Side-chain swaps in a nanobody against a Bacillota nuclease-domain protein

The target was a Phage-Barnase-EndoU-ColicinE5/D-RelE like nuclease 3 domain-containing protein from Bacillota, or possibly one domain of it: MQIVGSLSENIINLFNLSYEKDSKILLTKDRKKHMLKHKNEFSDFEKTYSRIDEIIQNPDFVGMHPSGESIEFIKRLDETVLVAVRLNKNLNVKTMYVISETKLNNYVKSGRTKKIVL

The starting binder was a 123-residue nanobody: QWQLVESGGGLVQAGGSLRLSCTASGFTFRINDMGWYRQTAGNEREWVAFIDSGGDTDYADSVKGRFTISRDNAKNTVYLQMNSLKPEDTAVYYCAAVQYEVTVVRYRMTKYWGQGTPVTVSS

Folding the sequences together gives this model.
């Protein structure tokens, strides 16, 4: 089990979440096995996997899965990468995958995904 | 106003198939994210499937590989093809349209529901 980030006050307020400021986000070893199903989407999976903390802590975009079960952190790296974090008691990373620019643009238009302006 | 009408539910034997339909009116269907949920007595509605405005899909683990969501924007209709049905799929199935309200400081997601269509899967 690894801490890969925390929920900032800005994210908590934006989504009106019930978590405490700086609640820790966890990554378990079994989730890497799940993520390896997406390996061929990445030019360098291990490089991107090592940057999950960067994606969560300094995203370019954020959103919520329409089920309401997870927050989506998106960052443009070598590919545009989405990291999903479950809104459960422990705030666990669910998955990581590549999202096309067309799909990202559609999400921004629909409101599912919001650009972060620093 | 926003109206969603489900149809296609019924009684089916385990291993069988059903196709649910949901016809929408009173909003711009082609730009909305659409989904299917289901509910058994005494429980909260459970997410089943989602299709975004671009046609990309996602599924709950319990139905992945067996259910297929699709949309026909010309008919303002979303479909749920349910194959290899199991008794645990017995529920009232609801269509949902997802509306996002996003400002500088707020992100809100609101769901609009149909009346539901009951599905019973017998052994």
């Amino acid at each position: 089990m690894q801490i890969v980030g925390s929920l900032s006050e800005n994210i908590i307020n934006l989504f009106n979440l019930s978590y405490e400021k700086d609640s820790k986000i966890l990554l378990t070893k079994d989730r890497k096995k799940h993520m390896l199903k997406h390996k061929n989407e990445f030019s360098d999976f291990e490089k991107t996997y090592s940057r999950i903390d960067e994606i969560i802590q300094n995203p370019d975009f954020v959103g919520m899965h329409p089920s309401g079960e997870s927050i989506e952190f998106i960052k443009r790296l070598d590919e545009t990468v989405l990291v999903a974090v479950r809104l459960n008691k422990n705030l666990n990373v669910k998955t990581m995958y590549v999202i096309s620019e067309t799909k990202l643009n559609n999400y921004v238009k629909s409101g599912r995904t919001k650009k972060i302006v620093l | 106003q926003w109206q969603l009408v489900e149809s296609g539910g019924g009684l089916v034997q385990a291993g069988g198939s059903l196709r649910l339909s949901c016809t929408a009116s009173g909003f711009t269907f082609r730009i909305n994210d659409m989904g299917w949920y289901r509910q058994t007595a005494g429980n909260e509605r459970e997410w089943v499937a989602f299709i975004d405005s671009g046609g990309d899909t996602d599924y709950a683990d319990s139905v992945k590989g067996r259910f297929t969501i699709s949309r026909d924007n010309a008919k303002n209709t979303v479909y749920l093809q349910m194959n290899s049905l199991k008794p645990e799929d017995t529920a009232v199935y609801y269509c949902a349209a997802v509306q996002y309200e996003v400002t500088v400081v707020r992100y809100r997601m609101t769901k609009y529901w149909g009346q539901g269509t009951p599905v019973t899967v017998s052994s």

The site included the target's strand and loop from G63 to S67, a stretch from helical K103 through the G111–R112 loop to K114, and the hydrophobic helix residues L14 and F15. The binder's CDR2 faced target H65, P66 and K103, while its CDR3 reached L14, M64 and the region around R112. Numbering runs sequentially along each chain rather than following an antibody scheme, and both chains have a Y107.

All structures here were predicted by computer, and each outcome was calculated from the modelled interface rather than measured. Every candidate was made from the best design up to that point, called the parent sequence, and swaps always refer to the binder.

The first candidate, D58S/Y100L, sharply decreased predicted affinity. In the parent sequence, binder D58 hydrogen-bonded to target H65, and binder Y100 lay against target G111 and R112. The candidate could not be placed reliably on the target, so its contacts were unknown and neither swap could be singled out.

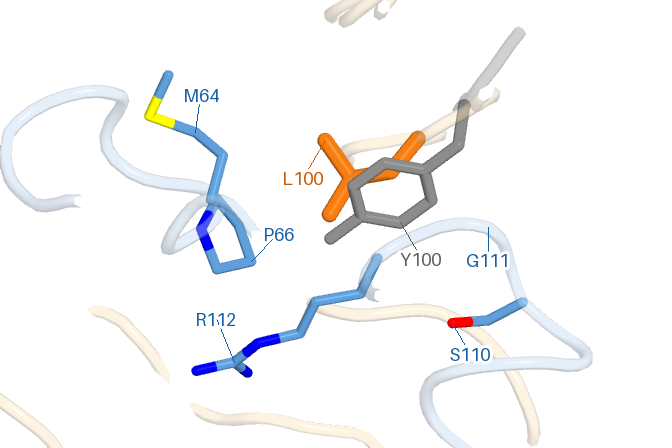
Y100L is shown with the old side chain in gray, the new one in orange, and target M64, P66, S110, G111 and R112 in blue. Each close-up shows one of several predicted models, with close polar atoms joined by dashes; the text follows the consensus of the predictions, so the two can differ.

With V102I, predicted affinity decreased. This CDR3 valine had touched target G111 and K114, whereas isoleucine kept only G111. The extra carbon apparently fitted less well here, although both side chains are hydrophobic and branched.

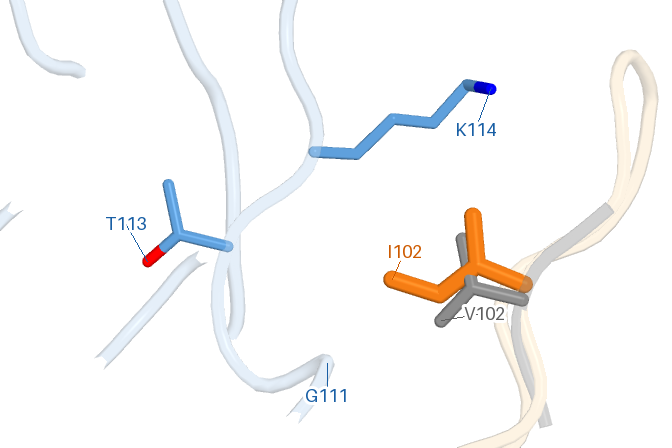
V102I beside target G111, T113 and K114.

Y107F also lowered predicted affinity. The CDR3 tyrosine nestled among target L14, F15, G63, M64 and R112 and hydrogen-bonded to the backbones of M64 and R112. Phenylalanine kept a main-chain bond to L14 and most of the packing, but lost the hydroxyl's bonds and the G63 contact. Binder D52 and K111 lost contacts too. The hydroxyl probably anchored the ring by satisfying polar backbone groups.

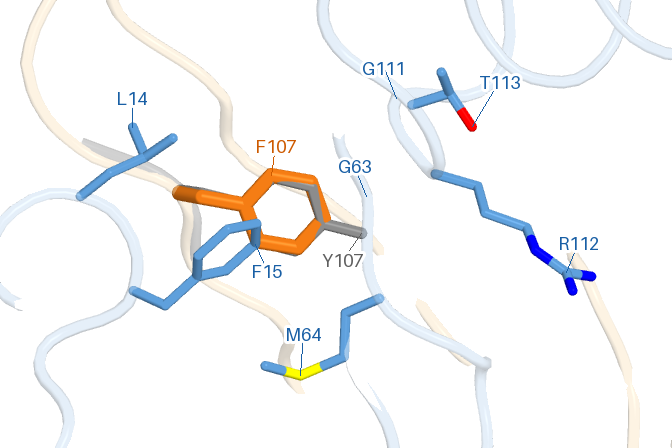
Y107F among target L14, F15, G63, M64 and R112.

D58N/T103W brought a decrease in predicted affinity. Binder N58 still bonded to target H65, and W103 in CDR3 retained the backbone bond to target K114. Binder F50 and Y100 even gained packing, so the contacts did not explain the decline.

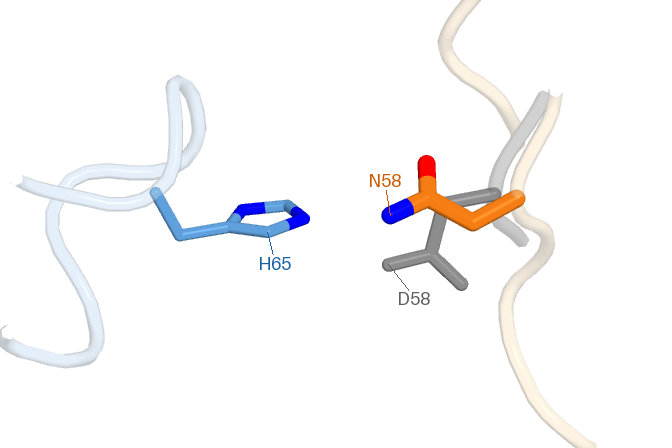
D58N next to target H65.

For D56Y/M109N, predicted affinity fell. In CDR2, tyrosine stayed against target K103 but could not reproduce the aspartate's salt bridge. In CDR3, methionine had rested on target M64 and P66, while the shorter, polar asparagine found no lasting partner. Either loss could have been responsible.

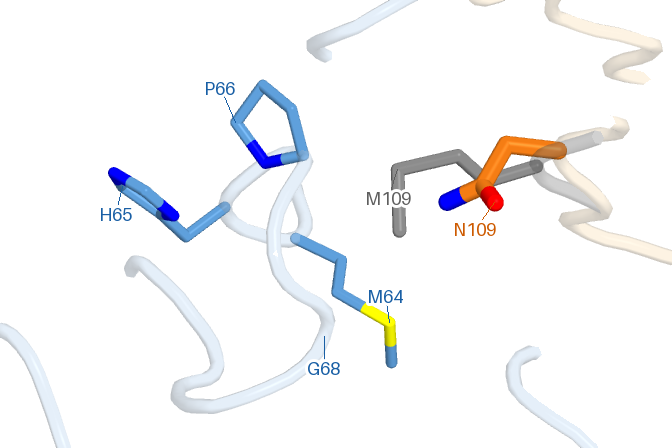
M109N with target M64, H65, P66 and G68.

Swapping F50Y/Y100K reduced predicted affinity. Binder position 50 kept its contact with target P66, but lysine at 100 exchanged the ring's packing on target G111 and R112 for a hydrogen bond to the S110 backbone. Binder R108 and K111 gained contacts as D52 and D56 lost some. A flat ring may suit this glycine-containing loop better, though the swap was not tested alone.

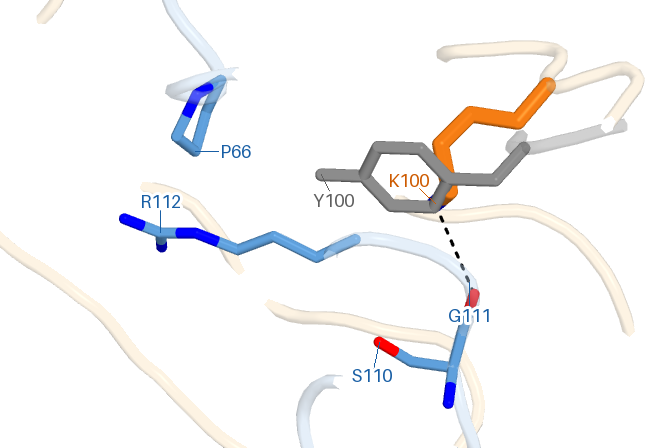
Y100K near target P66, S110, G111 and R112.

G54F increased predicted affinity. The CDR2 glycine had only grazed target N106, and phenylalanine settled against that helix residue. The added surface seemingly outweighed the loss of binder D52's contacts with target Y107 and of binder D56's packing on target K103. G54F entered the parent sequence.

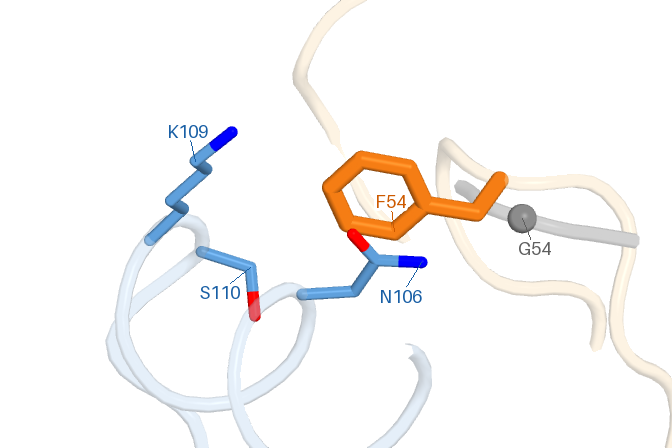
G54F alongside target N106, K109 and S110.

After D33E/F50W/R108K, predicted affinity dropped steeply. Binder E33 in CDR1 made only glancing contacts, as the aspartate had, and W50 still met target P66. Lysine at 108 gave up the arginine's bond to the target L14 backbone and its packing on N16. The binder's framework Y37 also lost its bond to the P66 backbone. Crowding near P66 and removal of the arginine were both plausible causes.

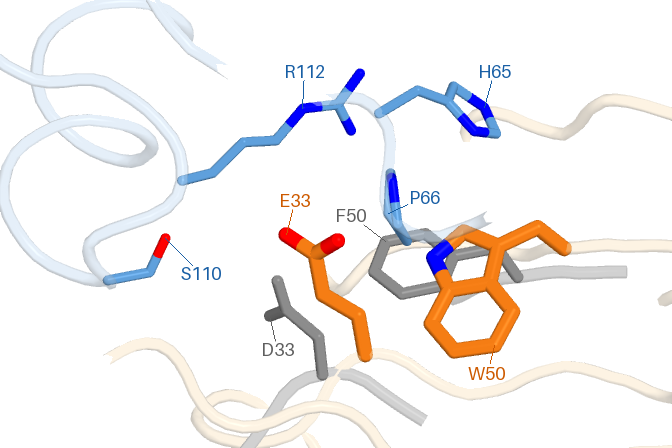
F50W and D33E with target H65, P66, S110 and R112.

The candidate F54D/V98I/V102T had lower predicted affinity. Binder D54 replaced ring packing with a salt bridge to target K103 and a hydrogen bond to N106, and I98 in CDR3 reached target P66. However, binder T102 no longer touched target K114, and binder V104 lost its backbone bond to that residue. The new contacts apparently did not repay these losses.

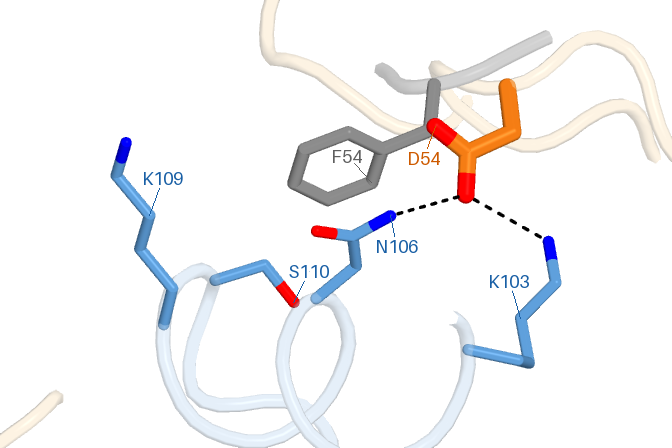
F54D facing target K103, N106, K109 and S110.

F54S/D56E/R106Y decreased predicted affinity as well. Serine at 54 scarcely reached target N106, while binder E56 formed a salt bridge with target K103. Binder position 106 remained at the fringe of target L14. Loss of the phenylalanine's packing was the likeliest cost, again despite an added charge pair.

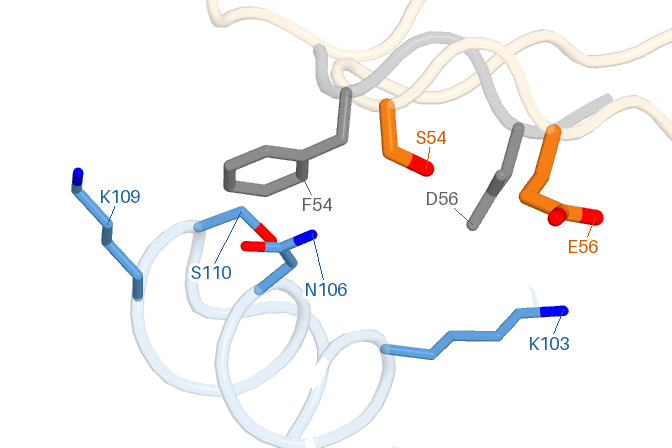
F54S and D56E near target K103, N106, K109 and S110.

F50W/D56A/Y107F produced a large decrease in predicted affinity. Binder W50 stayed on target P66, and binder A56, like the aspartate before it, only skimmed target K103. Binder F107 kept the tyrosine's packing and added target G111, but lacked its bonds to the M64 and R112 backbones. Binder Y37 lost its bond to target P66, as in the earlier candidate with F50W. The missing hydroxyl probably contributed, and the bulky tryptophan may have added to the cost.

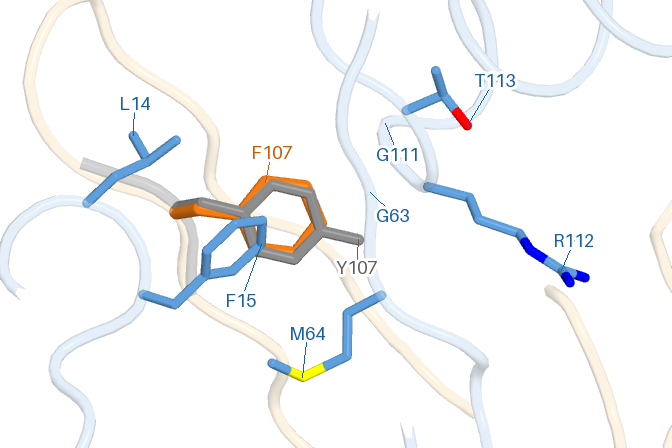
Y107F surrounded by target L14, F15, G63, M64, G111 and R112.

With N32D/D33A, predicted affinity rose. In CDR1, position 32 went from no stable contact to brushing target S110, while position 33 traded a faint S110 contact for packing on target P66. Binder R30 gained a bond to the S110 backbone, binder F50 reached target S67, and binder Y37 moved its bond from P66 to S67. A small nonpolar residue may suit the proline better than a carboxylate does, but the swaps were not separated. Both were carried forward.

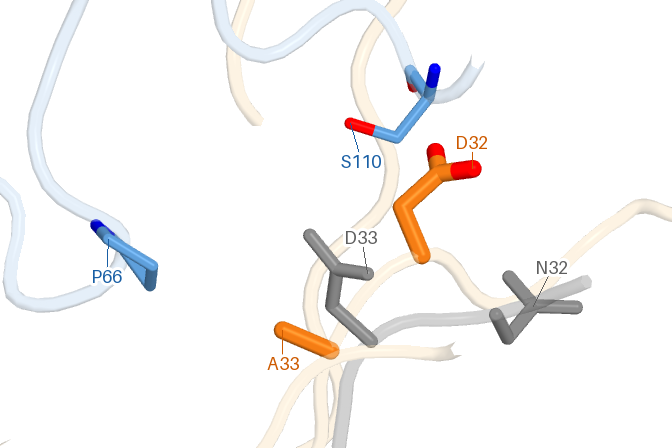
D33A and N32D beside target P66 and S110.

For F54Y/V102F/K111S, predicted affinity declined. Tyrosine at 54 kept target N106 but lost K109, and serine at 111 in CDR3 gave up the lysine's bond to the target S67 backbone. Binder F102 added contacts with target L14, F15 and T113, yet binder R30 and Y100 lost hydrogen bonds, and binder Y107 left target G63. The larger ring may have disturbed its neighbours, though any of the swaps could have been the cause.

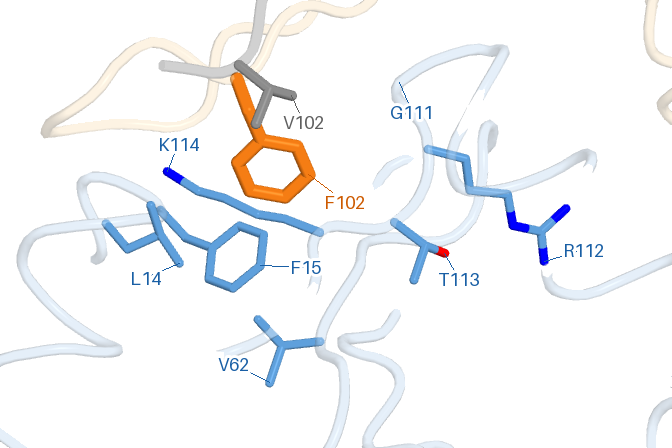
V102F with target L14, F15, G111, T113 and K114.

S53D/D58E/V98I increased predicted affinity. Binder position 53 still had no lasting partner, and position 98 remained at the edge of target P66. In CDR2, the longer glutamate at 58 kept the bond to target H65 and gained a salt bridge with R112, although it lost packing on H65 and lay near the like-charged target E72. Binder F50 also reached target R112, while binder R30 and A33 lost their contacts. The salt bridge was a plausible source of the gain, but no swap was isolated. All three joined the parent sequence.

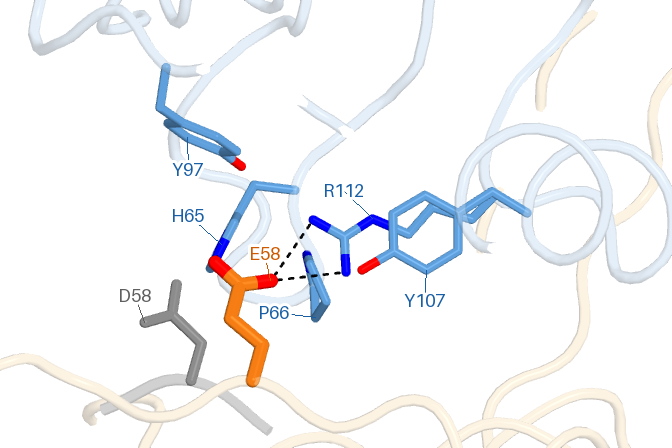
D58E near target H65, P66, Y97, Y107 and R112.

With D56E/T57Q/Y107Q, predicted affinity decreased greatly. Binder E56 kept the aspartate's contacts with target K103 and N106 and added target Y107, while binder position 57 stayed marginal. Glutamine at binder 107 still touched target L14 and F15 and bonded to the G111 and R112 backbones, but lost the bond to M64 and the packing on G63, M64 and R112. A flexible amide probably could not fill the space of the tyrosine ring.

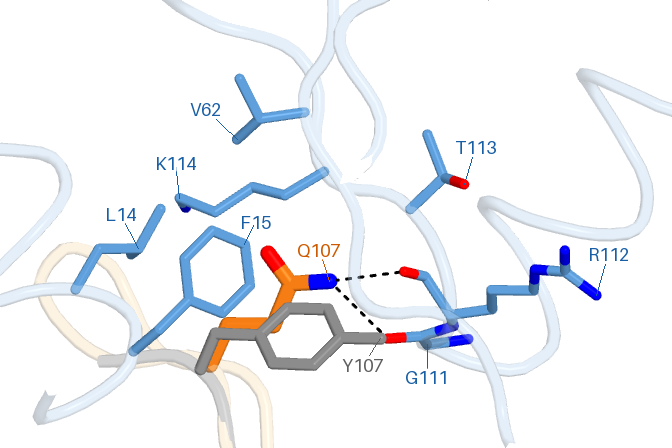
Y107Q among target L14, F15, V62, G111 and R112.

The best design carried N32D/D33A/S53D/G54F/D58E/V98I, with a confidently modelled interface and much higher predicted affinity than the start. Its sequence was: QWQLVESGGGLVQAGGSLRLSCTASGFTFRIDAMGWYRQTAGNEREWVAFIDDFGDTEYADSVKGRFTISRDNAKNTVYLQMNSLKPEDTAVYYCAAIQYEVTVVRYRMTKYWGQGTPVTVSS

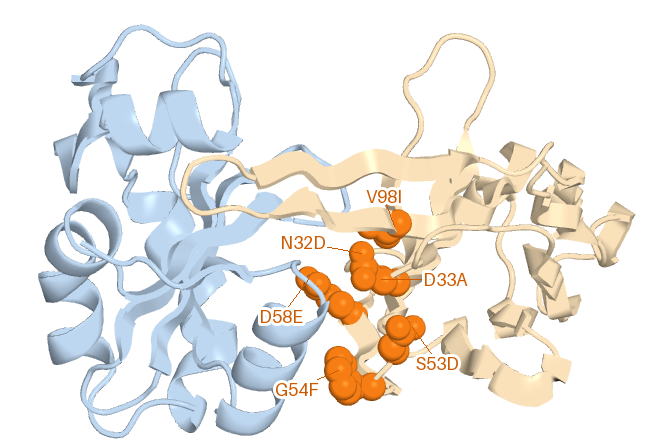
The whole final complex, with the target in pale blue, the binder in pale orange, and the side chains that differ from the start as orange spheres.

Against this target, the predictions favor tyrosine at binder 107, with its ring against target L14 and F15 and its hydroxyl bonded to the M64 and R112 backbones. They also favor phenylalanine at binder 54 against target N106, and a compact valine at binder 102 against target G111 and K114. Single swaps supported these three choices.

Less certainly, because the swaps came in groups, they favor glutamate at binder 58 reaching target H65 and R112, tyrosine at binder 100 on the target's G111–R112 loop, and hydrophobic binder F50 and M109 around target P66, with a small alanine nearby at binder 33. They argue against removing the hydroxyl or ring at binder 107, enlarging binder 50 or 102, or trading the ring at binder 54 for a small polar group. Extra contacts alone did not guarantee higher predicted affinity.